User: The target is a starvation-inducible DNA-binding protein from Actinomycetes, and the starting design is a 64-residue minibinder.

Target: MNAKTTSEVSGKDVAKVLQPVLVDLVGLAQNGKQLHWHVRGRYFLPVHERLDVVIDDAREFADTVAERLVALDVAADGRPATVATTTNLPEVAPGFTSDDKVVGAVVDQLDATIARARTAMEALETTDPVSQDIVIEALRALEKHRWMFAAQLG

Starting design: MSLEERVREFLFSNISEKYAGEMFFLFQTVGAERLESVLGELPDEEERELYLRVFKELKREVLQ

Backbone model:
């Protein structure tokens, strides 16, 4: 017997804002790994290693978001074709990339991810505060990562 | 032992691996001169206070 009412939580309404967050997090992890493989320059090693932390967090938050959707009886869609066609993330240039350009690209990736996550956070306050809490947790980590990478741009 | 190696050793000996890695990344990428001001811009107040306290010790014991 399910004691929880669906009148306070609409899985369809939650998915409208969480599915975009999911695809951006999946894209962030993959674009981050692409940059991680190809970074060159004076700051190669610290940037290379810190990117893996960003990637790991993005993957963990993507899993949490997808599992939230499933818990609300809504299918999540993280397939590569879906990510490629629906992400808001800017393109990442192919090939070897200097560390200063990698840092700029990471900040751009994080900014786009954060922007859509903040839109979701605002919508979720009234739609589903539990999902909002998930997005807030992701935002705190993403904004800290952004601060760390953006420090070099100052 | 180089300054960078002494900074790494100090950080990883005195705080958790997570925070040590973050501070060391910032030291490597922004340098000792900018580190305090950068740490002061950290969004989370509790982490900012921890980092600035650790920086004070780092400055006293390693950067002097």
């Amino acid at each position: 017997m399910n004691a929880k009412t669906t009148s306070e939580v609409s899985g369809k309404d939650v998915a409208k804002v969480l599915q975009p967050v999911l695809v951006d997090l999946v894209g962030l992890a993959q674009n981050g790994k692409q940059l991680h493989w190809h970074v060159r320059g004076r700051y190669f090693l610290p940037v290379h290693e810190r990117l893996d932390v960003v990637i790991d967090d993005a993957r963990e938050f993507a899993d949490t978001v997808a599992e939230r959707l499933v818990a609300l009886d809504v299918a999540a869609d993280g397939r590569p074709a879906t990510v490629a066609t629906t992400t808001n993330l800017p393109e990442v240039a192919p090939g070897f990339t200097s560390d200063d350009k990698v840092v700029g690209a990471v900040v751009d990736q994080l900014d786009a991810t954060i922007a859509r996550a903040r839109t979701a956070m605002e919508a979720l306050e009234t739609t589903d505060p539990v999902s909002q809490d998930i997005v807030i947790e992701a935002l705190r980590a993403l904004e800290k990562h952004r601060w760390m990478f953006a420090a070099q741009l100052g | 032992m180089s300054l960078e190696e002494r900074v790494r050793e100090f950080l990883f000996s005195n705080i958790s691996e997570k925070y040590a890695g973050e501070m060391f990344f910032l030291f490597q990428t922004v340098g000792a001169e900018r580190l305090e001001s950068v740490l002061g811009e950290l969004p989370d107040e509790e982490e900012r206070e921890l980092y600035l306290r650790v920086f004070k010790e780092l400055k006293r014991e390693v950067l002097q």

Where do they meet?

Reply: On a mostly helical site. The binder's second helix lies across target P46, R50 and M148, while its third helix and the following loop meet target W147. Binder E22 and E47 form salt bridges with target K144. All structures here are computed, so every binding effect is a prediction rather than a measurement.

User: If the binder's T29M variant were made, would it lose grip on the target?

Reply: No, its predicted grip tightens. In the second helix, threonine touches target Y43, P46 and Q152. Methionine keeps these and reaches V47, probably because its longer, flexible side chain suits this largely nonpolar patch. T29M is carried forward, and each variant builds on the best design so far.

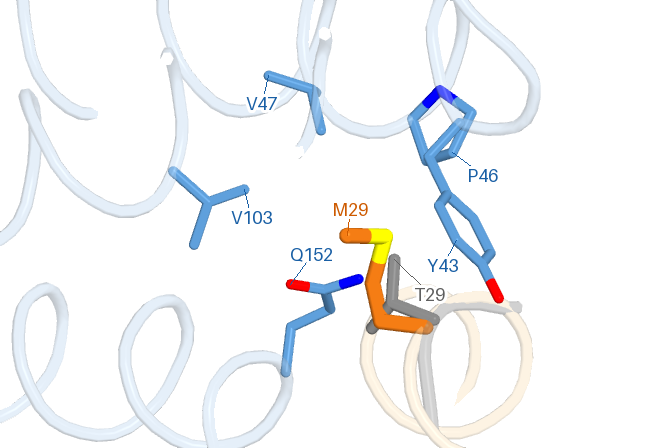
T29M near target Y43, P46, V47 and Q152, with the old side chain gray, the new one orange and target residues blue. In every panel, a dashed line is a polar contact in that particular model; a bond that most other predictions lack is treated as absent in the text.

User: Is V30F expected to be affinity-enhancing or affinity-reducing?

Reply: Expected to be strongly reducing. The ring adds target Q152 to valine's contact with A151, but binder R34 and V38 lose their hydrogen bonds to the target. Its bulk may push the third helix away.

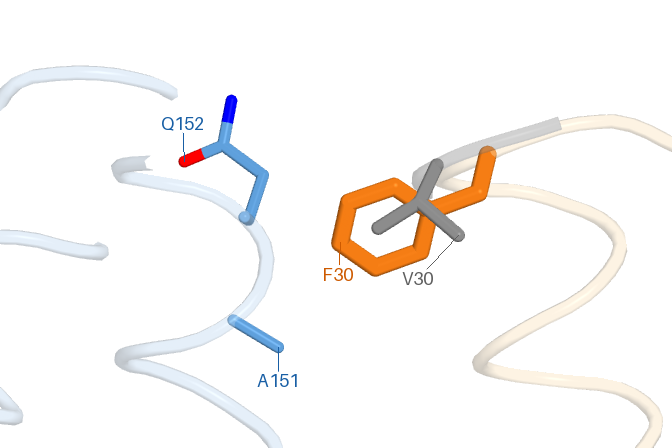
V30F beside target A151 and Q152.

User: Before I put Q28M/V38F on the order sheet, does it hurt binding?

Reply: Yes, predicted binding suffers badly. M28 adds target Y43, but F38 loses valine's backbone hydrogen bond to target W147. Binder M29 also leaves P46 and V47. Crowding is plausible, though neither edit is isolated.

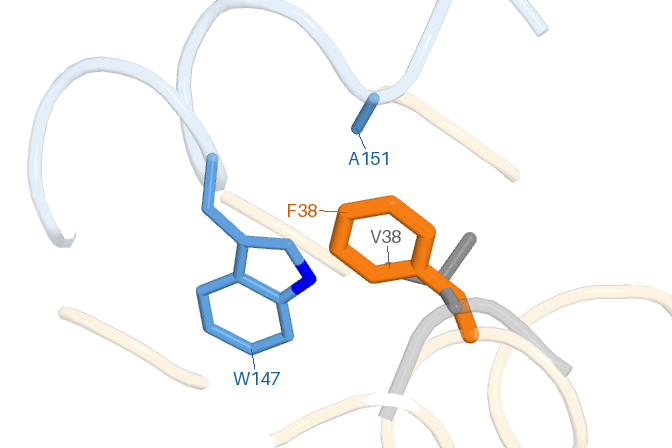
V38F beside target W147 and A151.

User: Does E22W/M29G sacrifice binding strength?

Reply: Yes, predicted strength falls sharply. The binder cannot be placed reliably, so its new contacts are unknown. Tryptophan cannot reproduce E22's salt bridge to target K144, and glycine removes M29's side chain while tending to destabilize helices. Either could matter.

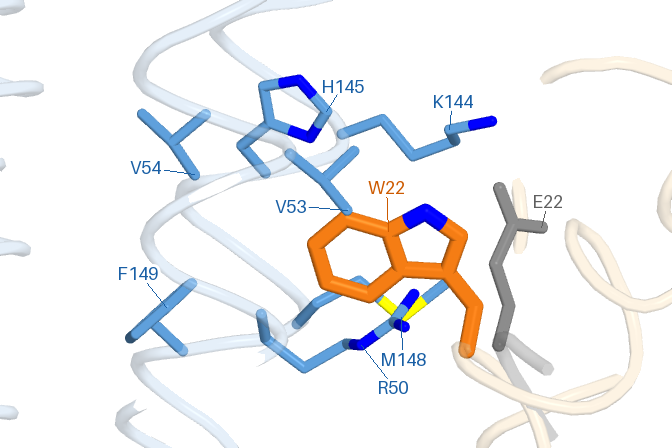
E22W near target R50, K144 and M148.

User: Would an L39M variant lose grip?

Reply: No, its modelled grip stays about the same. Leucine, in the third helix, rests against target W147, whereas methionine only grazes it. That contact seems dispensable, but with no gain, L39 stays.

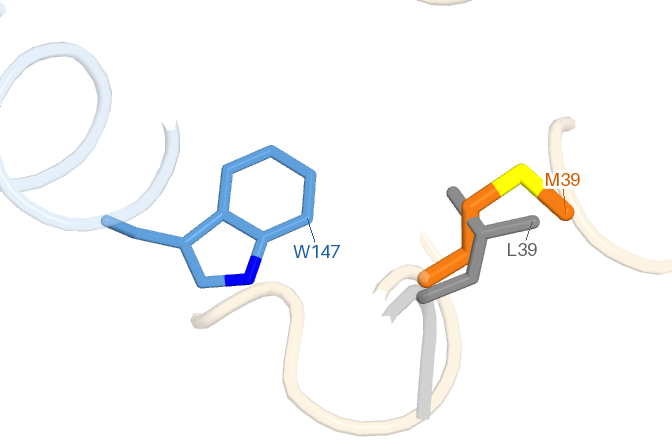
L39M beside target W147.

User: Is F25E/L42R expected to enhance or reduce affinity?

Reply: Expected to reduce it greatly. E25 gains a salt bridge to target R50, but gives up phenylalanine's contacts with M148 and F149 and sits near negative E49. R42 brings positive charge close to target K144. Lost nonpolar packing and repulsion probably outweigh the new bridge.

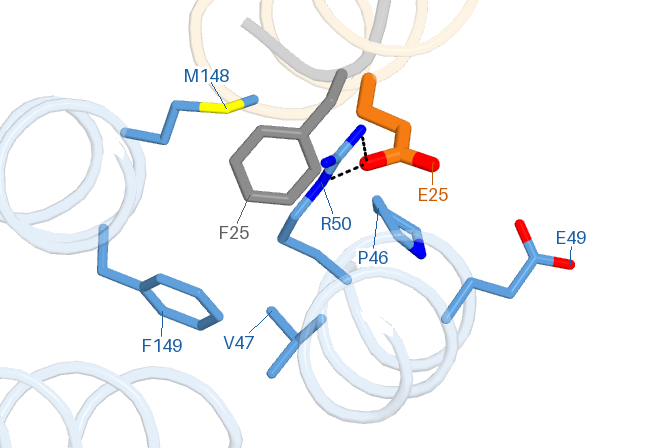
F25E among target P46, E49, R50, M148 and F149.

User: Before I order Y19A/V38I, does it hurt binding?

Reply: No, it is predicted to help. Alanine drops tyrosine's faint contact with target K144. Isoleucine keeps valine's contacts with W147 and A151 and its backbone hydrogen bond. It may fill that space better, but the contacts don't show which edit helps. Both join the best design so far.

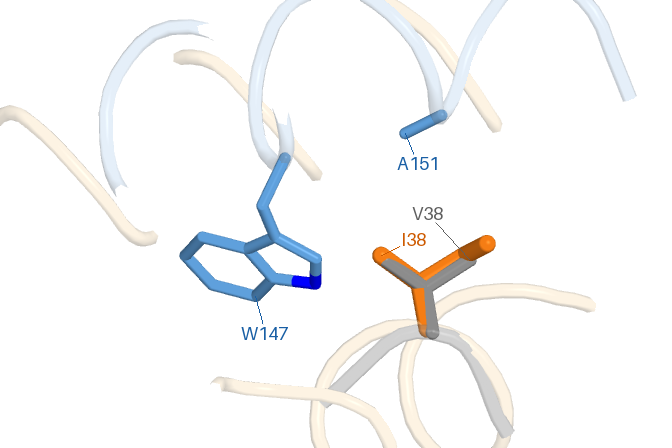
V38I beside target W147 and A151.

User: Does E22Q/E41L sacrifice binding strength?

Reply: Yes, a great deal in the prediction. Q22 trades the salt bridge to target K144 for a hydrogen bond. Position 41 only brushes W147 before and after, but binder I38 loses its hydrogen bond there. The missing charge at 22 is a likely cause, though E41L may contribute.

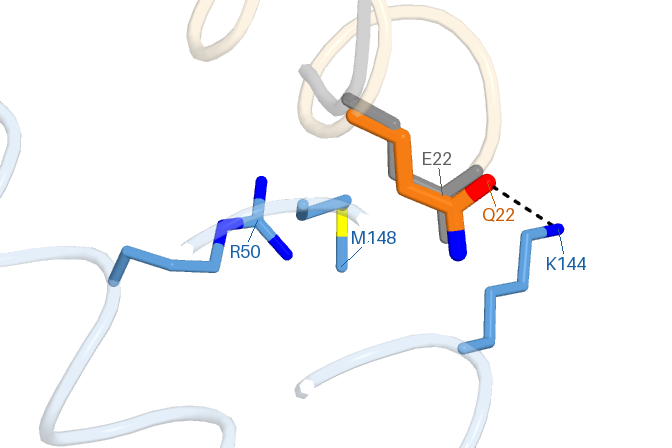
E22Q near target R50, K144 and M148.

User: If V30L/P43M were made, would it lose grip?

Reply: Yes, its predicted grip loosens. L30 still meets target A151, but M43 loses the loop proline's contact with W147, and binder I38's hydrogen bond goes too. Proline's rigidity may shape this loop, or leucine may crowd its neighbors.

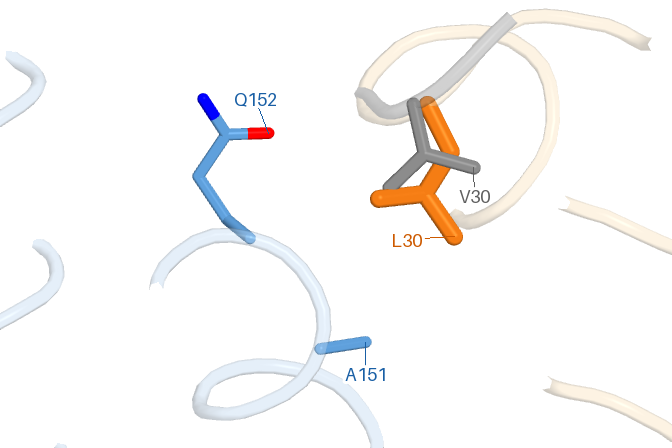
V30L beside target A151 and Q152.

User: Is R34Q expected to be enhancing or reducing?

Reply: Expected to be neither. Arginine, in the third helix, hydrogen-bonds to the backbone of target A151, while glutamine makes no lasting contact. That bond apparently contributes little. R34 stays.

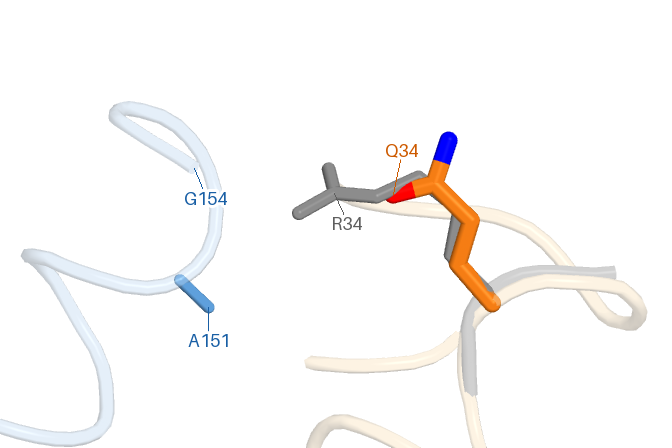
R34Q near target A151 and G154.

User: Before E47M goes on the order sheet, does it hurt binding?

Reply: Yes, modelled binding suffers severely. Glutamate, in the fourth helix, lies against target K144 and forms a salt bridge with it. Uncharged methionine hardly reaches the lysine. This lone edit suggests the charge pairing matters greatly.

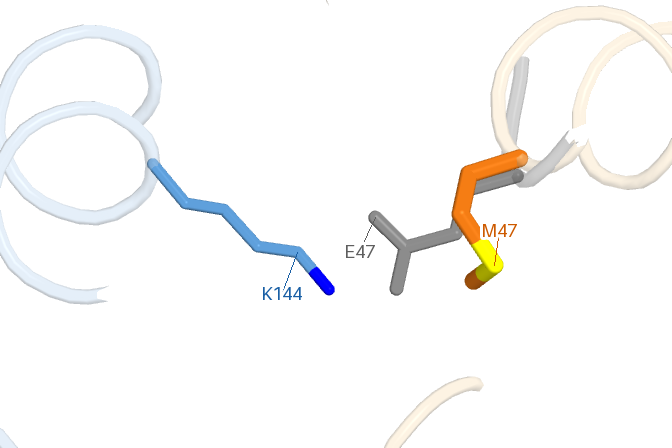
E47M beside target K144.

User: Does R34A/L39P sacrifice strength?

Reply: Yes, predicted strength drops steeply. A34 loses the bond to target A151, and P39 only skims W147. Similar losses were tolerated with R34Q and L39M, so the likelier cause is proline distorting the third helix. Binder P43 also slips off W147.

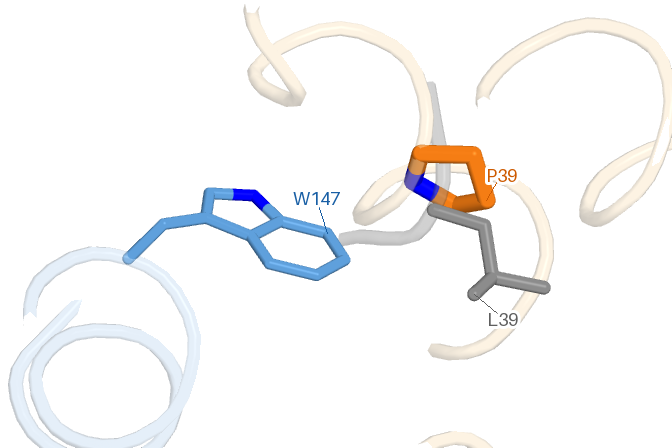
L39P beside target W147.

User: Would an M29F/P43V variant lose grip?

Reply: Yes, its computed grip loosens greatly. F29 exchanges target P46 and V47 for V103 and F149. V43 leaves W147, and binder I38 loses its hydrogen bond. A rigid ring may fit poorly, the loop may need proline, or both.

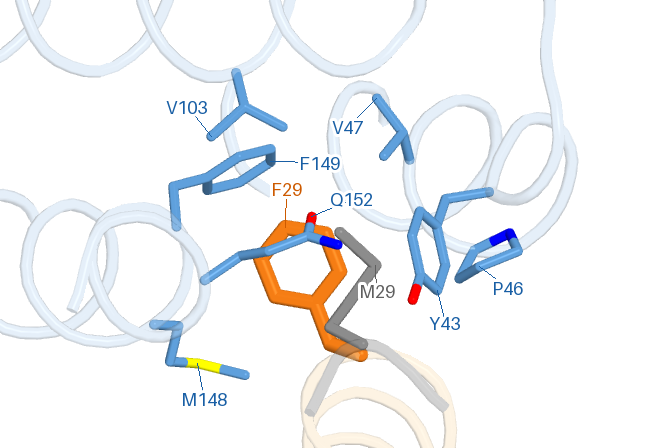
M29F among target Y43, P46, V47, V103, F149 and Q152.

User: Is E41K/L42A expected to enhance or reduce affinity?

Reply: Expected to enhance it. Position 41 remains marginal to target W147, and alanine keeps leucine's contact with that ring. Binder P43 now reaches target K144, and binder Y51 regains W147. A smaller residue at 42 may let the loop settle closer, though the charge reversal could contribute. Both edits are kept.

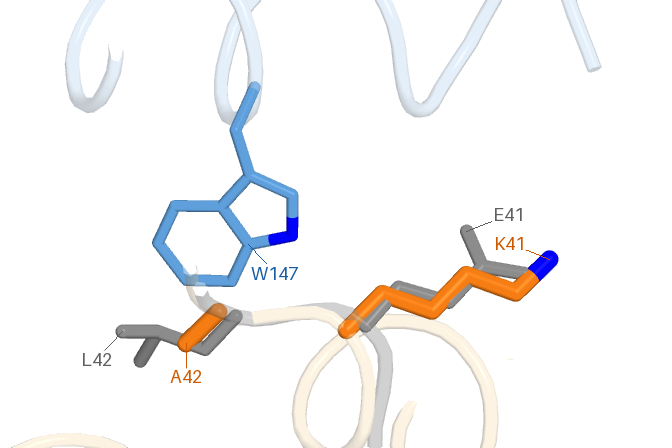
L42A and E41K beside target W147.

User: Before I order V54A, does it hurt binding?

Reply: No, it is predicted to be essentially neutral. Neither side chain at this fourth-helix position makes lasting contact with the target. V54 stays.

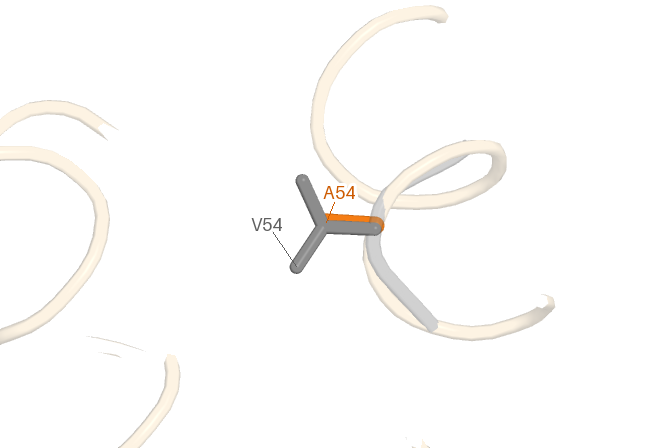
V54A, with no target residue close enough to be drawn.

User: Does F25L sacrifice binding strength?

Reply: Yes, the predicted loss is large. Leucine still meets target P46, R50 and M148 but misses F149, and binder G21 loses its backbone hydrogen bond to R50. Being hydrophobic seems insufficient here: the ring's size and shape probably matter.

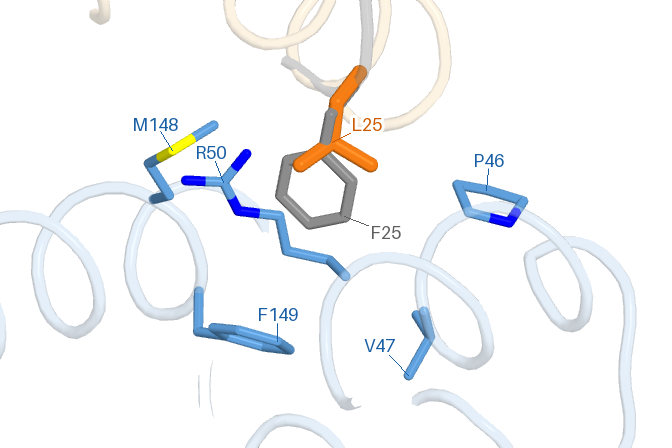
F25L among target P46, V47, R50, M148 and F149.

User: If R34K were made, would it lose grip?

Reply: No, its predicted grip is about unchanged. Lysine loses the bond to target A151, while binder M29 gains a backbone hydrogen bond to Q152. As with glutamine, the position seems tolerant, and R34 remains.

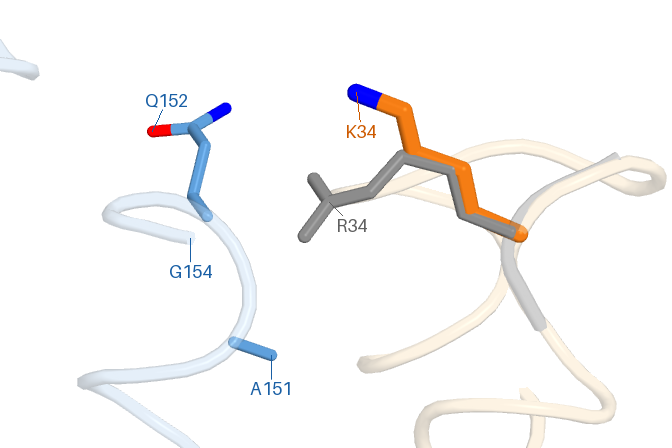
R34K near target A151, Q152 and G154.

User: Is L26I/M29Q expected to be enhancing or reducing?

Reply: Expected to be strongly reducing. I26 keeps target W147 but loses M148. Polar Q29 retains only Q152, giving up Y43, P46 and V47. Both edits thin the second helix's nonpolar packing, so either could be responsible.

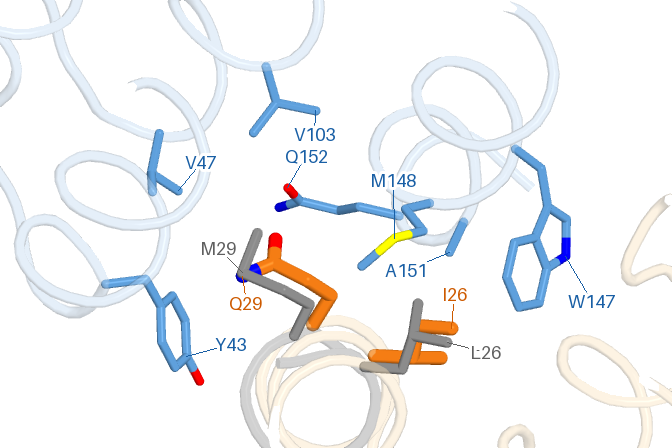
M29Q and L26I near target Y43, V47, W147, M148 and Q152.

User: Which design is best overall?

Reply: The one carrying Y19A/T29M/V38I/E41K/L42A. It is predicted to bind far better than the start, and its interface is modelled with confidence.

Final design: MSLEERVREFLFSNISEKAAGEMFFLFQMVGAERLESILGKAPDEEERELYLRVFKELKREVLQ

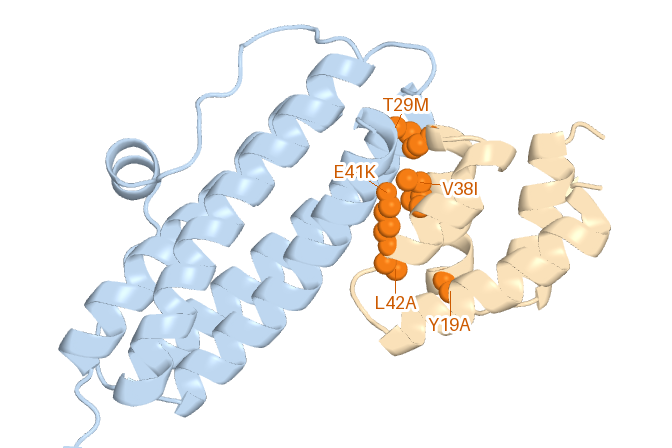
The final complex, with the target pale blue, the binder pale orange and side chains that differ from the start as orange spheres.

User: What does this target want from a binder?

Reply: The predictions favor nonpolar packing from the second helix: an aromatic F25 against target P46, R50, M148 and F149, and a flexible M29 across Y43, P46, V47 and Q152. They also favor negative charge beside target K144, clearly at binder position 47 and probably at 22.

Around target W147 and A151, the favored binder has modest nonpolar side chains: L26, V30, I38, A42 and P43. Apart from V30, the evidence for these comes from paired edits. Binder positions 34, 39 and 54 tolerate the single edits tried.

The predictions argue against shrinking F25, removing the acidic partners of K144 or putting a bulky ring at 30. Less certainly, they disfavor rings at 29 or 38, proline within the third helix and replacing the loop's P43.